The target was a Clp R domain-containing protein from Mycobacterium, and the sequence used may represent a single domain of it.

Target sequence: MLSSDGITSRDLAWALTQLGSAAKRALRRAHDEAYHRQNDHISSLHLLLALMAERSDPVVRALQSRTNGLSALTAAVEEAQGPQRTPRFIHLVYAPNAKSIVFHAARRSKAVGSTDTTPAHMWWALSRHPHSRAGALLFHFDQLDYVERLTQKPF

The starting binder was a nanobody (VHH): QVQLQESGGGLVQAGGSLRLSCAASGNGFRIYYMGWYRQAPGKERELVAGIYTNGKTYYADSVKGRFTISRDNAKNTVYLQMNSLKPEDTAVYYCAVSAVPPSDPSYEAGYWGQGTQVTVSS

The two are predicted to dock like this:
């Protein structure tokens, strides 16, 4: 079980240097989701929505093949984030749980010998945060343990 | 800001029971998750049980069938009933809550108690 306790700005900065291109794309989407809702932080919900948007991702495809695909989960995440709004120019920072997810995704990538952090590592890290808002929604839809099992082995 | 007060730890014989309590207080925060974690000496902190506002519960495999989590929403209090205790349940048990402030629903943070010692003797 992973915790945000003790994750520093320096730890996050290191984790961001480890991102592969697909993970960078996911974080840019998460930033854009927060930006277009006038949120002050990038949260675990923004990360979850951004990861789900990559339709070719193996975890996303596996989730789509269960239950009613991703539509109910996507709707719940969007409702929890709030409405689209005209953007303001502000500097966004990561909320504690989102920071922890990104950091532990990078730690996971090194532990399994990957050259960079991928969306699979981010999905794994997200599944290890049941206390995050994203983890809570995945749990509500009976997907949390499934994502953890899917991501135990490197893709 | 969320303040947590834990109680109920102690020393108990193997096979015995304990009930942990954790009361959360905080002005304006919406608590969506309450849970219990534990840390044994030399080990990483691990999730034991969690409960969401809709009443759904989560248990580590090692405690399923022995531990029961519950909450009293009126008191913002979470309980952990621990039955059939084993020496390997010996750890410091931490209450944790996840909450969002009303001023910024995108800010999500975990809040931790100081911990309460549970010791199960053989």
């Amino acid at each position: 079980m992973l915790s945000s306790d003790g994750i520093t700005s320096r730890d996050l900065a290191w984790a961001l240097t480890q991102l592969g291109s697909a993970a960078k794309r996911a974080l840019r989407r998460a930033h854009d989701e927060a930006y277009h809702r006038q949120n002050d932080h990038i949260s675990s919900l923004h990360l979850l929505l951004a990861l789900m948007a990559e339709r070719s991702d193996p975890v996303v495809r596996a989730l789509q093949s269960r239950t009613n695909g991703l539509s109910a989960l996507t709707a719940a995440v969007e409702e929890a984030q709030g409405p689209q709004r005209t953007p303001r120019f502000i500097h966004l920072v990561y909320a504690p749980n989102a920071k922890s997810i990104v950091f532990h995704a990078a730690r996971r990538s090194k532990a399994v010998g990957s050259t960079d952090t991928t969306p699979a590592h981010m999905w794994w890290a997200l599944s290890r945060h049941p206390h995050s808002r994203a983890g809570a929604l995945l749990f509500h839809f009976d997907q949390l343990d499934y994502v953890e099992r899917l991501t135990q082995k490197p893709f | 800001q969320v303040q947590l007060q834990e109680s109920g730890g102690g020393l108990v014989q193997a096979g015995g029971s304990l009930r942990l309590s954790c009361a959360a207080s905080g002005n304006g925060f919406r608590i969506y998750y309450m849970g219990w974690y534990r840390q044994a000496p030399g080990k990483e902190r691990e999730l034991v049980a969690g409960i969401y506002t809709n009443g759904k519960t989560y248990y580590a495999d090692s405690v399923k069938g022995r531990f029961t989590i519950s909450r009293d929403n009126a008191k913002n209090t979470v309980y952990l009933q621990m039955n059939s205790l084993k020496p390997e349940d010996t750890a410091v048990y931490y209450c944790a809550v996840s909450a969002v402030p009303p001023s910024d629903p995108s800010y999500e943070a975990g809040y931790w108690g100081q911990g309460t010692q549970v010791t199960v003797s053989s």

Residues are numbered sequentially along each chain, not by an antibody scheme. The site on the target comprised the loop from P130 to R133, the helical residues A136, F139 and H140, and the segments N39 to H46 and A95 to N97. Every structure and effect described here was computed from a model of the interface, and none was measured. Each variant was made from, and compared with, the best design so far, termed the working design.

## R30->E + Y33->D + Y52->R

Binder R30 lay near the like-charged target R133, Y33 rested on target H131, and Y52 met target P130, A136 and F139. When these mutations were put into the binder, predicted affinity fell sharply. The variant could not be placed reliably on the target. Exchanging aromatic rings for charges may have been costly, but no mutation could be singled out.

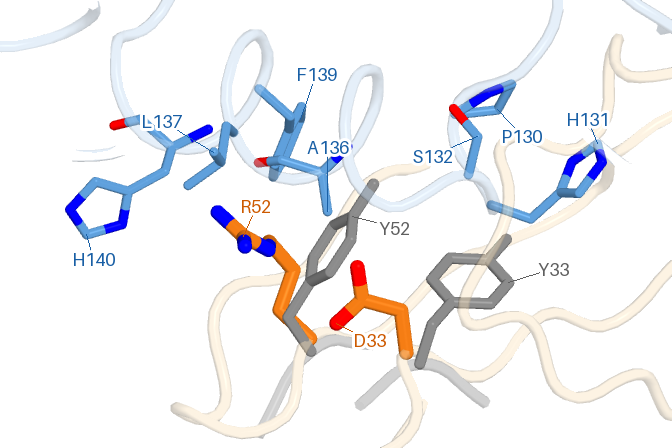
Y52->R and Y33->D overlaid on the earlier pose near target P130, H131 and F139, with old side chains gray, new ones orange and target residues blue. These views use one predicted model apiece and draw its polar contacts as dashes; the text goes by what most predictions agree on, which may be fewer bonds.

## Y32->F + Y107->F

Binder Y32 hydrogen-bonded to the target backbone at H131 and R133, while Y107 lay against target H41 and P96. In this variant, predicted recognition was far poorer than in the working design, and no dependable pose emerged. Only hydroxyl groups had been removed, so the hydrogen bonds of Y32 were a plausible loss, although its effect was not isolated.

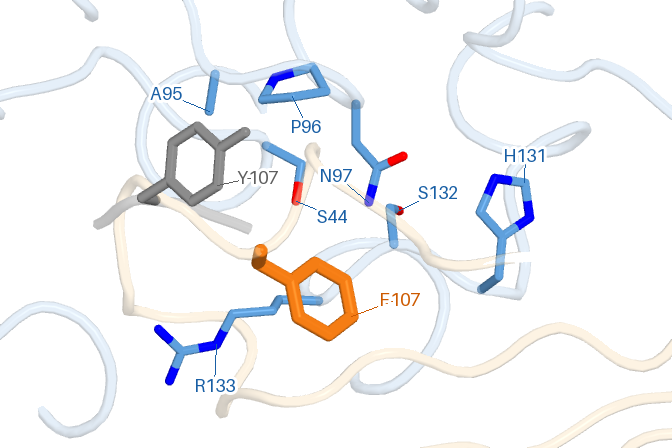
Y107->F overlaid on the earlier pose near target A95, P96 and N97.

## G110->S

G110, in the binder's CDR3, had no persistent contact with the target. With serine there, the complex was predicted to form more readily, and the variant became the working design. S110 hydrogen-bonded to target N97, and binder W112 gained contact with target S3. The small hydroxyl side chain probably reached a polar partner without crowding its neighbours.

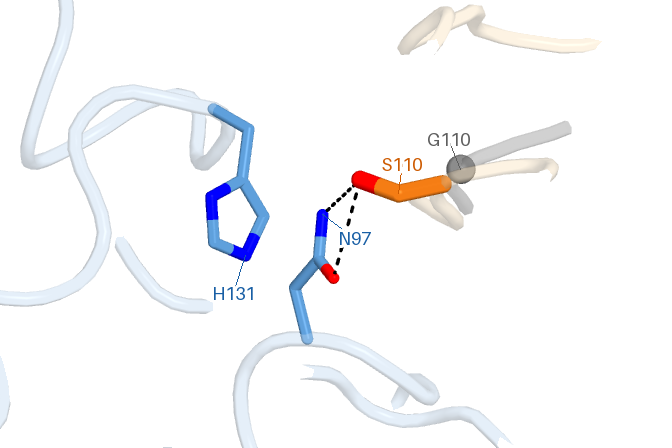
G110->S with target N97 and H131.

## Y52->M + N54->D

In the binder's CDR2, Y52 bonded to the backbone of target P130 and covered A136 and F139, while N54 grazed target H140. The predicted change in binding was an increase, and both mutations were carried forward. M52 kept the nonpolar contacts without the hydrogen bond, and D54 remained marginal. Binder R45 and K56 gained packing against target M1 and H140, respectively. The contacts did not reveal which mutation helped.

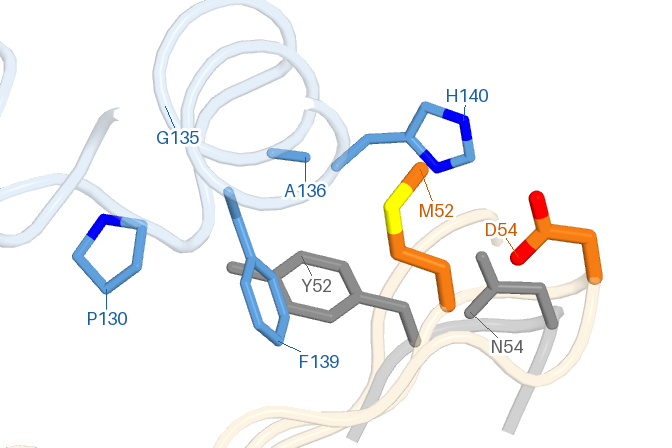
Y52->M and N54->D with target A136, F139 and H140.

## K56->Q + S98->T + S106->L

Binder K56 formed a salt bridge with target D142, S98 bonded to the target backbone at H131, and S106 did so at D40 and H41. Assessment of this variant suggested much poorer binding, and its position on the target was uncertain. Either the lost charge or added bulk beside the target backbone could have been responsible.

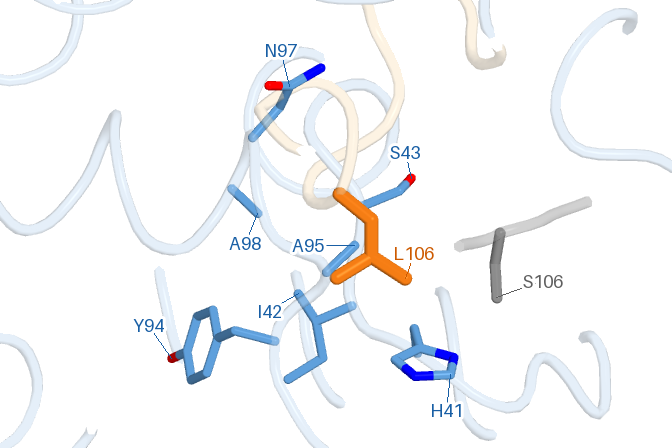
S106->L overlaid on the earlier pose near target H41, I42 and S43.

## Y58->H + E108->H + S110->T

Binder Y58 touched target F139, E108 hydrogen-bonded to target S44, N97 and R133, and S110 met target N97 and H131. When these mutations were introduced, modelled affinity dropped steeply. No reliable pose was obtained. Disruption of the polar network around E108 was one possible cause.

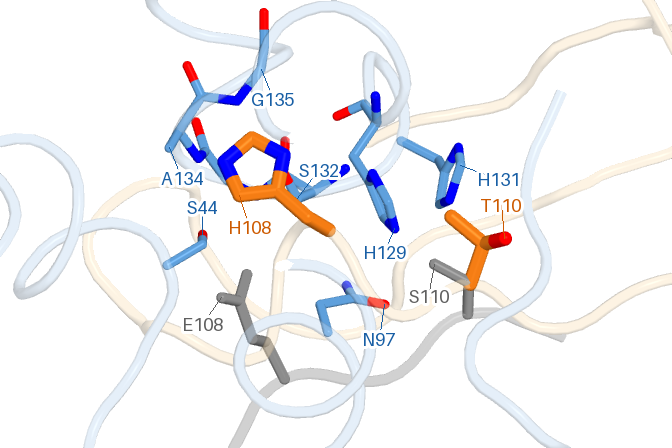
E108->H and S110->T overlaid on the earlier pose near target S44, N97 and R133.

## Y32->N + Y58->V + S110->T

Binder Y32 lay along target H131 to R133, Y58 against target F139, and S110 beside target N97 and H131. In this variant, computed recognition was far weaker than in the working design. N32 scarcely reached R133, and binder Y37 lost its bond to H131, whereas V58 and T110 kept their partners. This pointed to the shortening of residue 32, without proving it responsible.

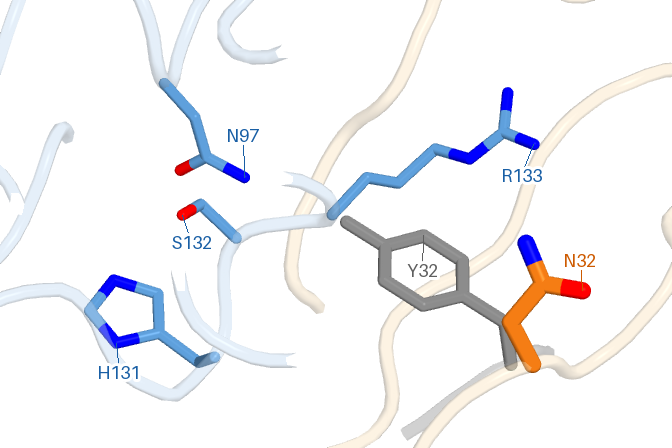
Y32->N with target H131, S132 and R133.

## Y32->D + M52->Y

Binder Y32 bonded to the backbone of the target's H131 loop, and M52 rested on target A136 and F139. With both replaced, the complex was expected to form less readily. D32 made no lasting contact, while Y52 recovered its bond to the backbone of target P130. The loss at position 32 apparently outweighed any gain at 52.

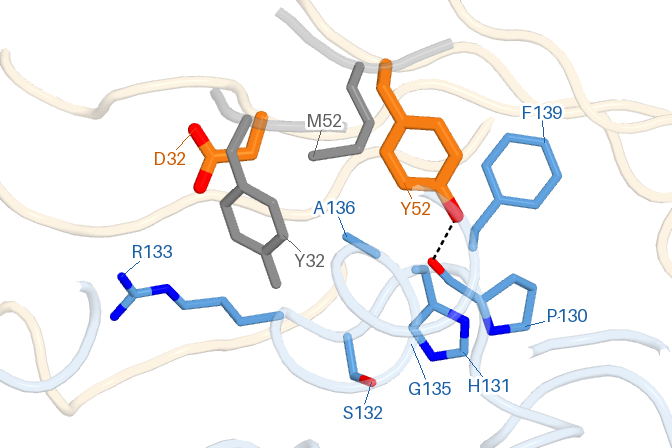
M52->Y and Y32->D with target P130, H131, R133 and F139.

## Y32->D

Here binder Y32, the partner of target H131, S132 and R133, was mutated alone. The predicted change in binding was a large decrease. D32 again failed to engage, and binder E108 lost its backbone bond with target N97. Aspartate was probably too short to replace tyrosine, despite the nearby positive charge of R133. The milder loss in the preceding variant suggested that tyrosine served better than methionine at 52 in this background.

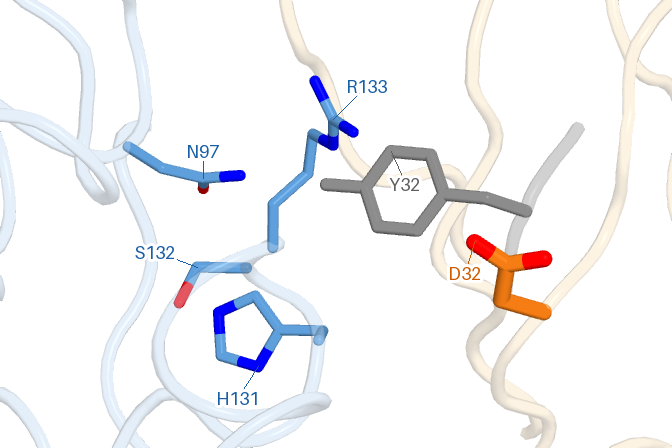
Y32->D with target N97, H131, S132 and R133.

## G50->V

G50, in the binder's CDR2, made only glancing contact with target F139. Modelling the valine suggested poorer binding. V50 found no stable partner, and binder R45, L47 and K56 lost their packing against target M1, P130 and H140, respectively. The branched side chain may have shifted the way this face of the nanobody sat.

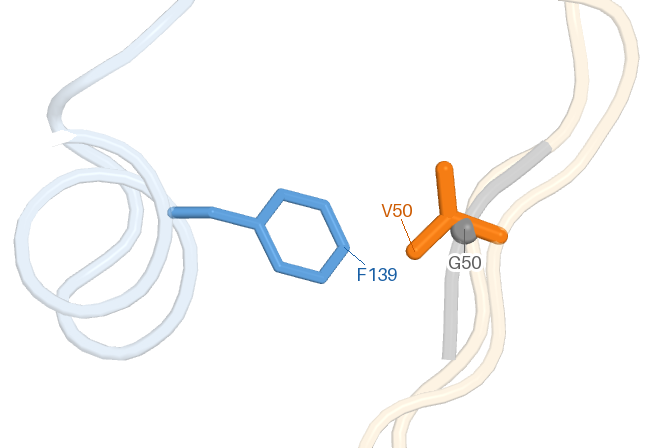
G50->V with target F139.

## Y107->A

Y107, in the binder's CDR3, lay against target H41 and P96. When alanine was put in its place, predicted affinity fell. A107 kept neither contact, and binder contacts with target M1 and D40 were lost elsewhere. A methyl group presumably could not cover the histidine and proline rings as an aromatic side chain had.

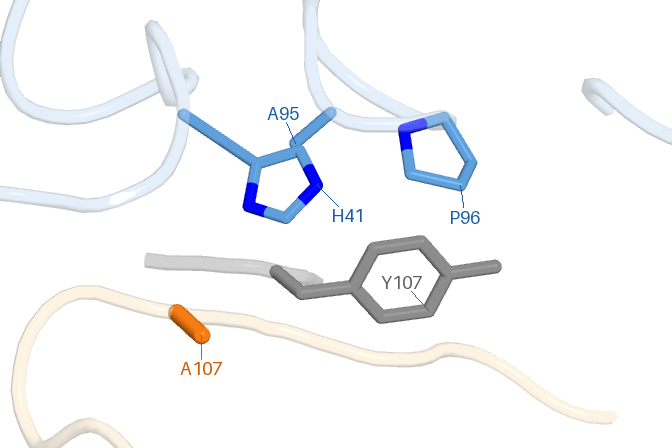
Y107->A with target H41, A95 and P96.

## Y33->N + E108->S

Binder Y33 rested on target P130 and H131, while E108 sat among target S43, S44, N97 and R133. In this variant, predicted recognition was much poorer than in the working design, and the model settled on no trustworthy pose. Shortening both side chains probably sacrificed packing and hydrogen bonds, although their shares could not be separated.

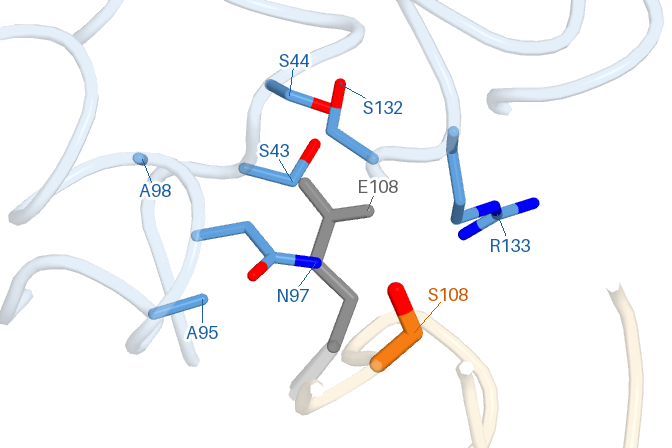
E108->S overlaid on the earlier pose near target S44, N97 and R133.

## D54->N + Y107->N + S110->Y

Binder D54 brushed target H140, Y107 covered target H41 and P96, and S110 bonded to target N97. After these mutations, the complex was predicted to form far less readily. N54 remained peripheral, N107 retained only H41, and Y110 touched target H131 without bonding to N97. The lost P96 and N97 interactions were likely contributors.

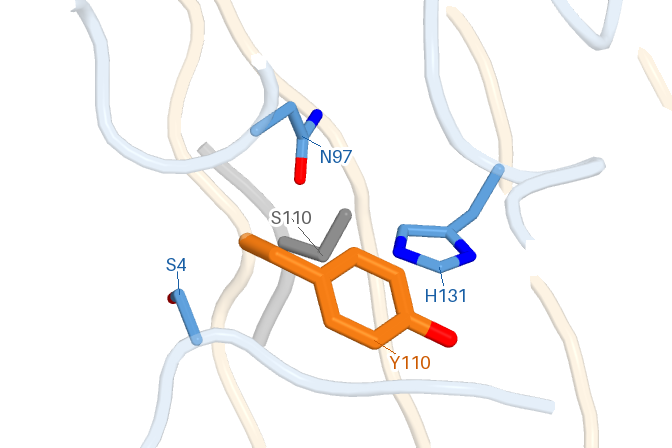
S110->Y with target S4, N97 and H131.

## Y33->F + M52->Y + P101->R

Binder Y33 touched target P130 and H131, M52 lay on target A136 and F139, and P101 had no regular partner. The computed change in binding was a large increase, and all three mutations entered the working design.

F33 kept H131, Y52 added a bond to the P130 backbone and packing against target H140, and R101 only skimmed target H41. Binder Y32 gained a hydrogen bond to target N97, and the S110 backbone gained one to target S4, although some contacts with target M1 and S44 disappeared. Tyrosine at 52 offered the clearest explanation, consistent with the Y32->D pair of variants, but the gain could be assigned only to the combination.

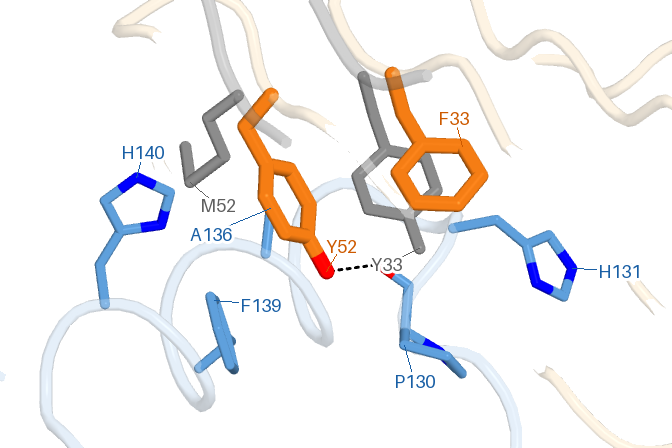
M52->Y and Y33->F with target P130, H131, F139 and H140.

## Y52->R

The restored binder Y52 bonded to target P130 and lay across A136, F139 and H140. Evaluation of the arginine variant suggested far poorer binding. R52 hydrogen-bonded to H140 and the A136 backbone but gave up the P130 bond and the packing on A136 and F139. New polar contacts, including a salt bridge from binder K56 to target D142, apparently could not make up for leaving this nonpolar patch.

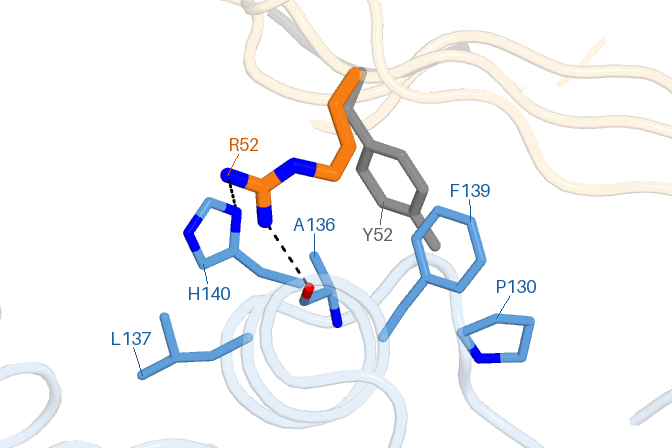
Y52->R with target P130, A136, F139 and H140.

## Y107->L

Binder Y107 still spanned target H41 and P96. When leucine was introduced, modelled affinity declined. L107 reached only H41, and binder E108 lost its backbone bond with target N97. As with alanine and asparagine, the P96 contact vanished, suggesting that the reach and flat shape of tyrosine mattered more than hydrophobicity alone.

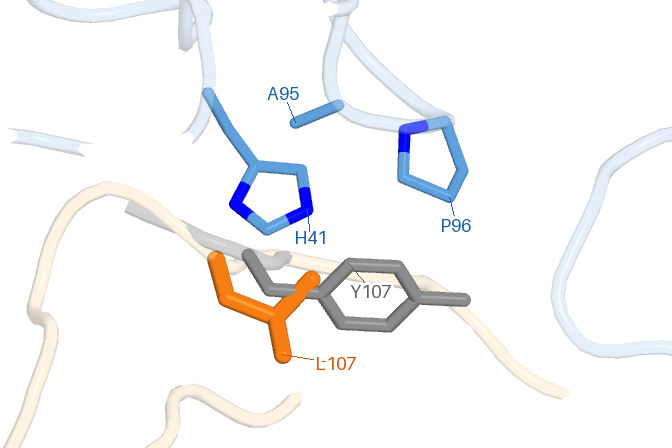
Y107->L with target H41, A95 and P96.

## S110->E

Binder S110 bonded to target N97 and, through its backbone, to target S4. In the glutamate variant, predicted recognition was far below that of the working design. E110 bonded to target S4 and H131, but both it and binder Y32 lost their bonds to N97. The longer, charged side chain probably upset an arrangement that suited serine.

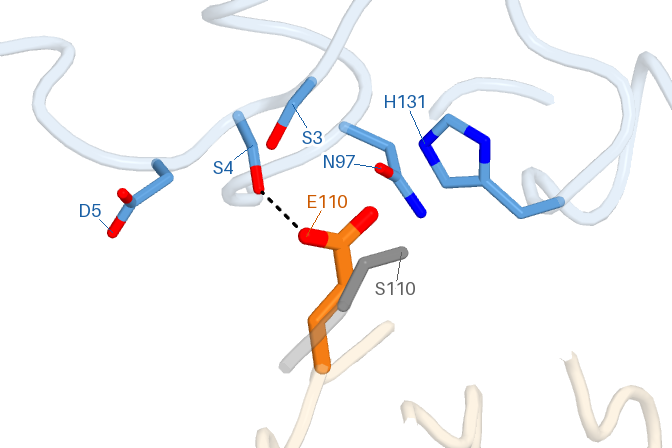
S110->E with target S4, N97 and H131.

## Y52->L + S98->D

Binder Y52 engaged target P130, A136, F139 and H140, and S98 bonded to the backbone of target H131. With both mutated, the complex was expected to form much less readily. L52 retained only F139 and H140. D98 bonded to target N97 and R133, while binder Y32 lost its contacts with target N97, H131 and S132. Displacement of Y32 and reduced contact at 52 may both have contributed.

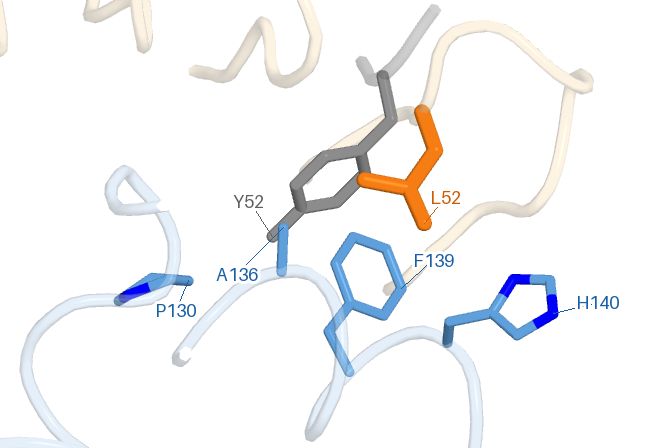
Y52->L with target P130, A136, F139 and H140.

## The resulting design

The best design carried Y33->F + N54->D + P101->R + G110->S, with position 52 returned to tyrosine. It was predicted to bind far better than the starting nanobody, and its interface was modelled with confidence.

Final sequence: QVQLQESGGGLVQAGGSLRLSCAASGNGFRIYFMGWYRQAPGKERELVAGIYTDGKTYYADSVKGRFTISRDNAKNTVYLQMNSLKPEDTAVYYCAVSAVRPSDPSYEASYWGQGTQVTVSS

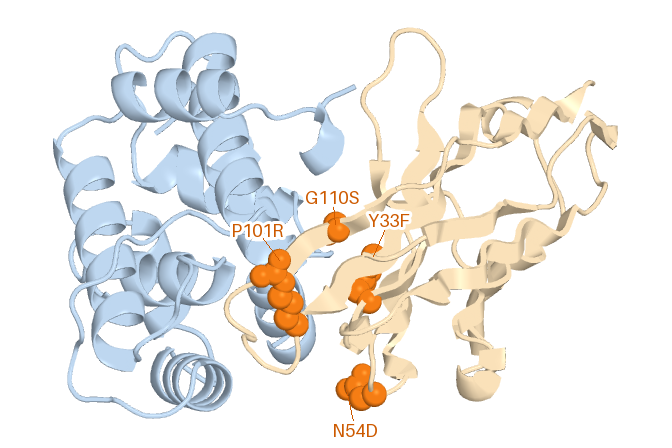
The whole final complex, with the target pale blue, the binder pale orange and the side chains that differ from the start as orange spheres.

The predictions favored a binder that hydrogen-bonded to the backbone of the target's P130 to R133 loop and covered the flanking surfaces with aromatic rings. Single mutations gave the firmest support to binder Y32 along that loop, Y52 on target A136 and F139, Y107 on target H41 and P96, and a small serine at 110 facing target N97. Binder S98, S106 and E108 supplied further hydrogen bonds and appeared worth keeping, although they were altered only in combinations. Likewise, F33, D54 and R101 were favored only alongside other mutations.

The predictions argued against short or aliphatic replacements for binder Y107, short polar residues at 32, arginine at 52, glutamate at 110 and added bulk at G50. New polar contacts were disfavored when they came at the expense of aromatic packing or the hydrogen bonds already in place.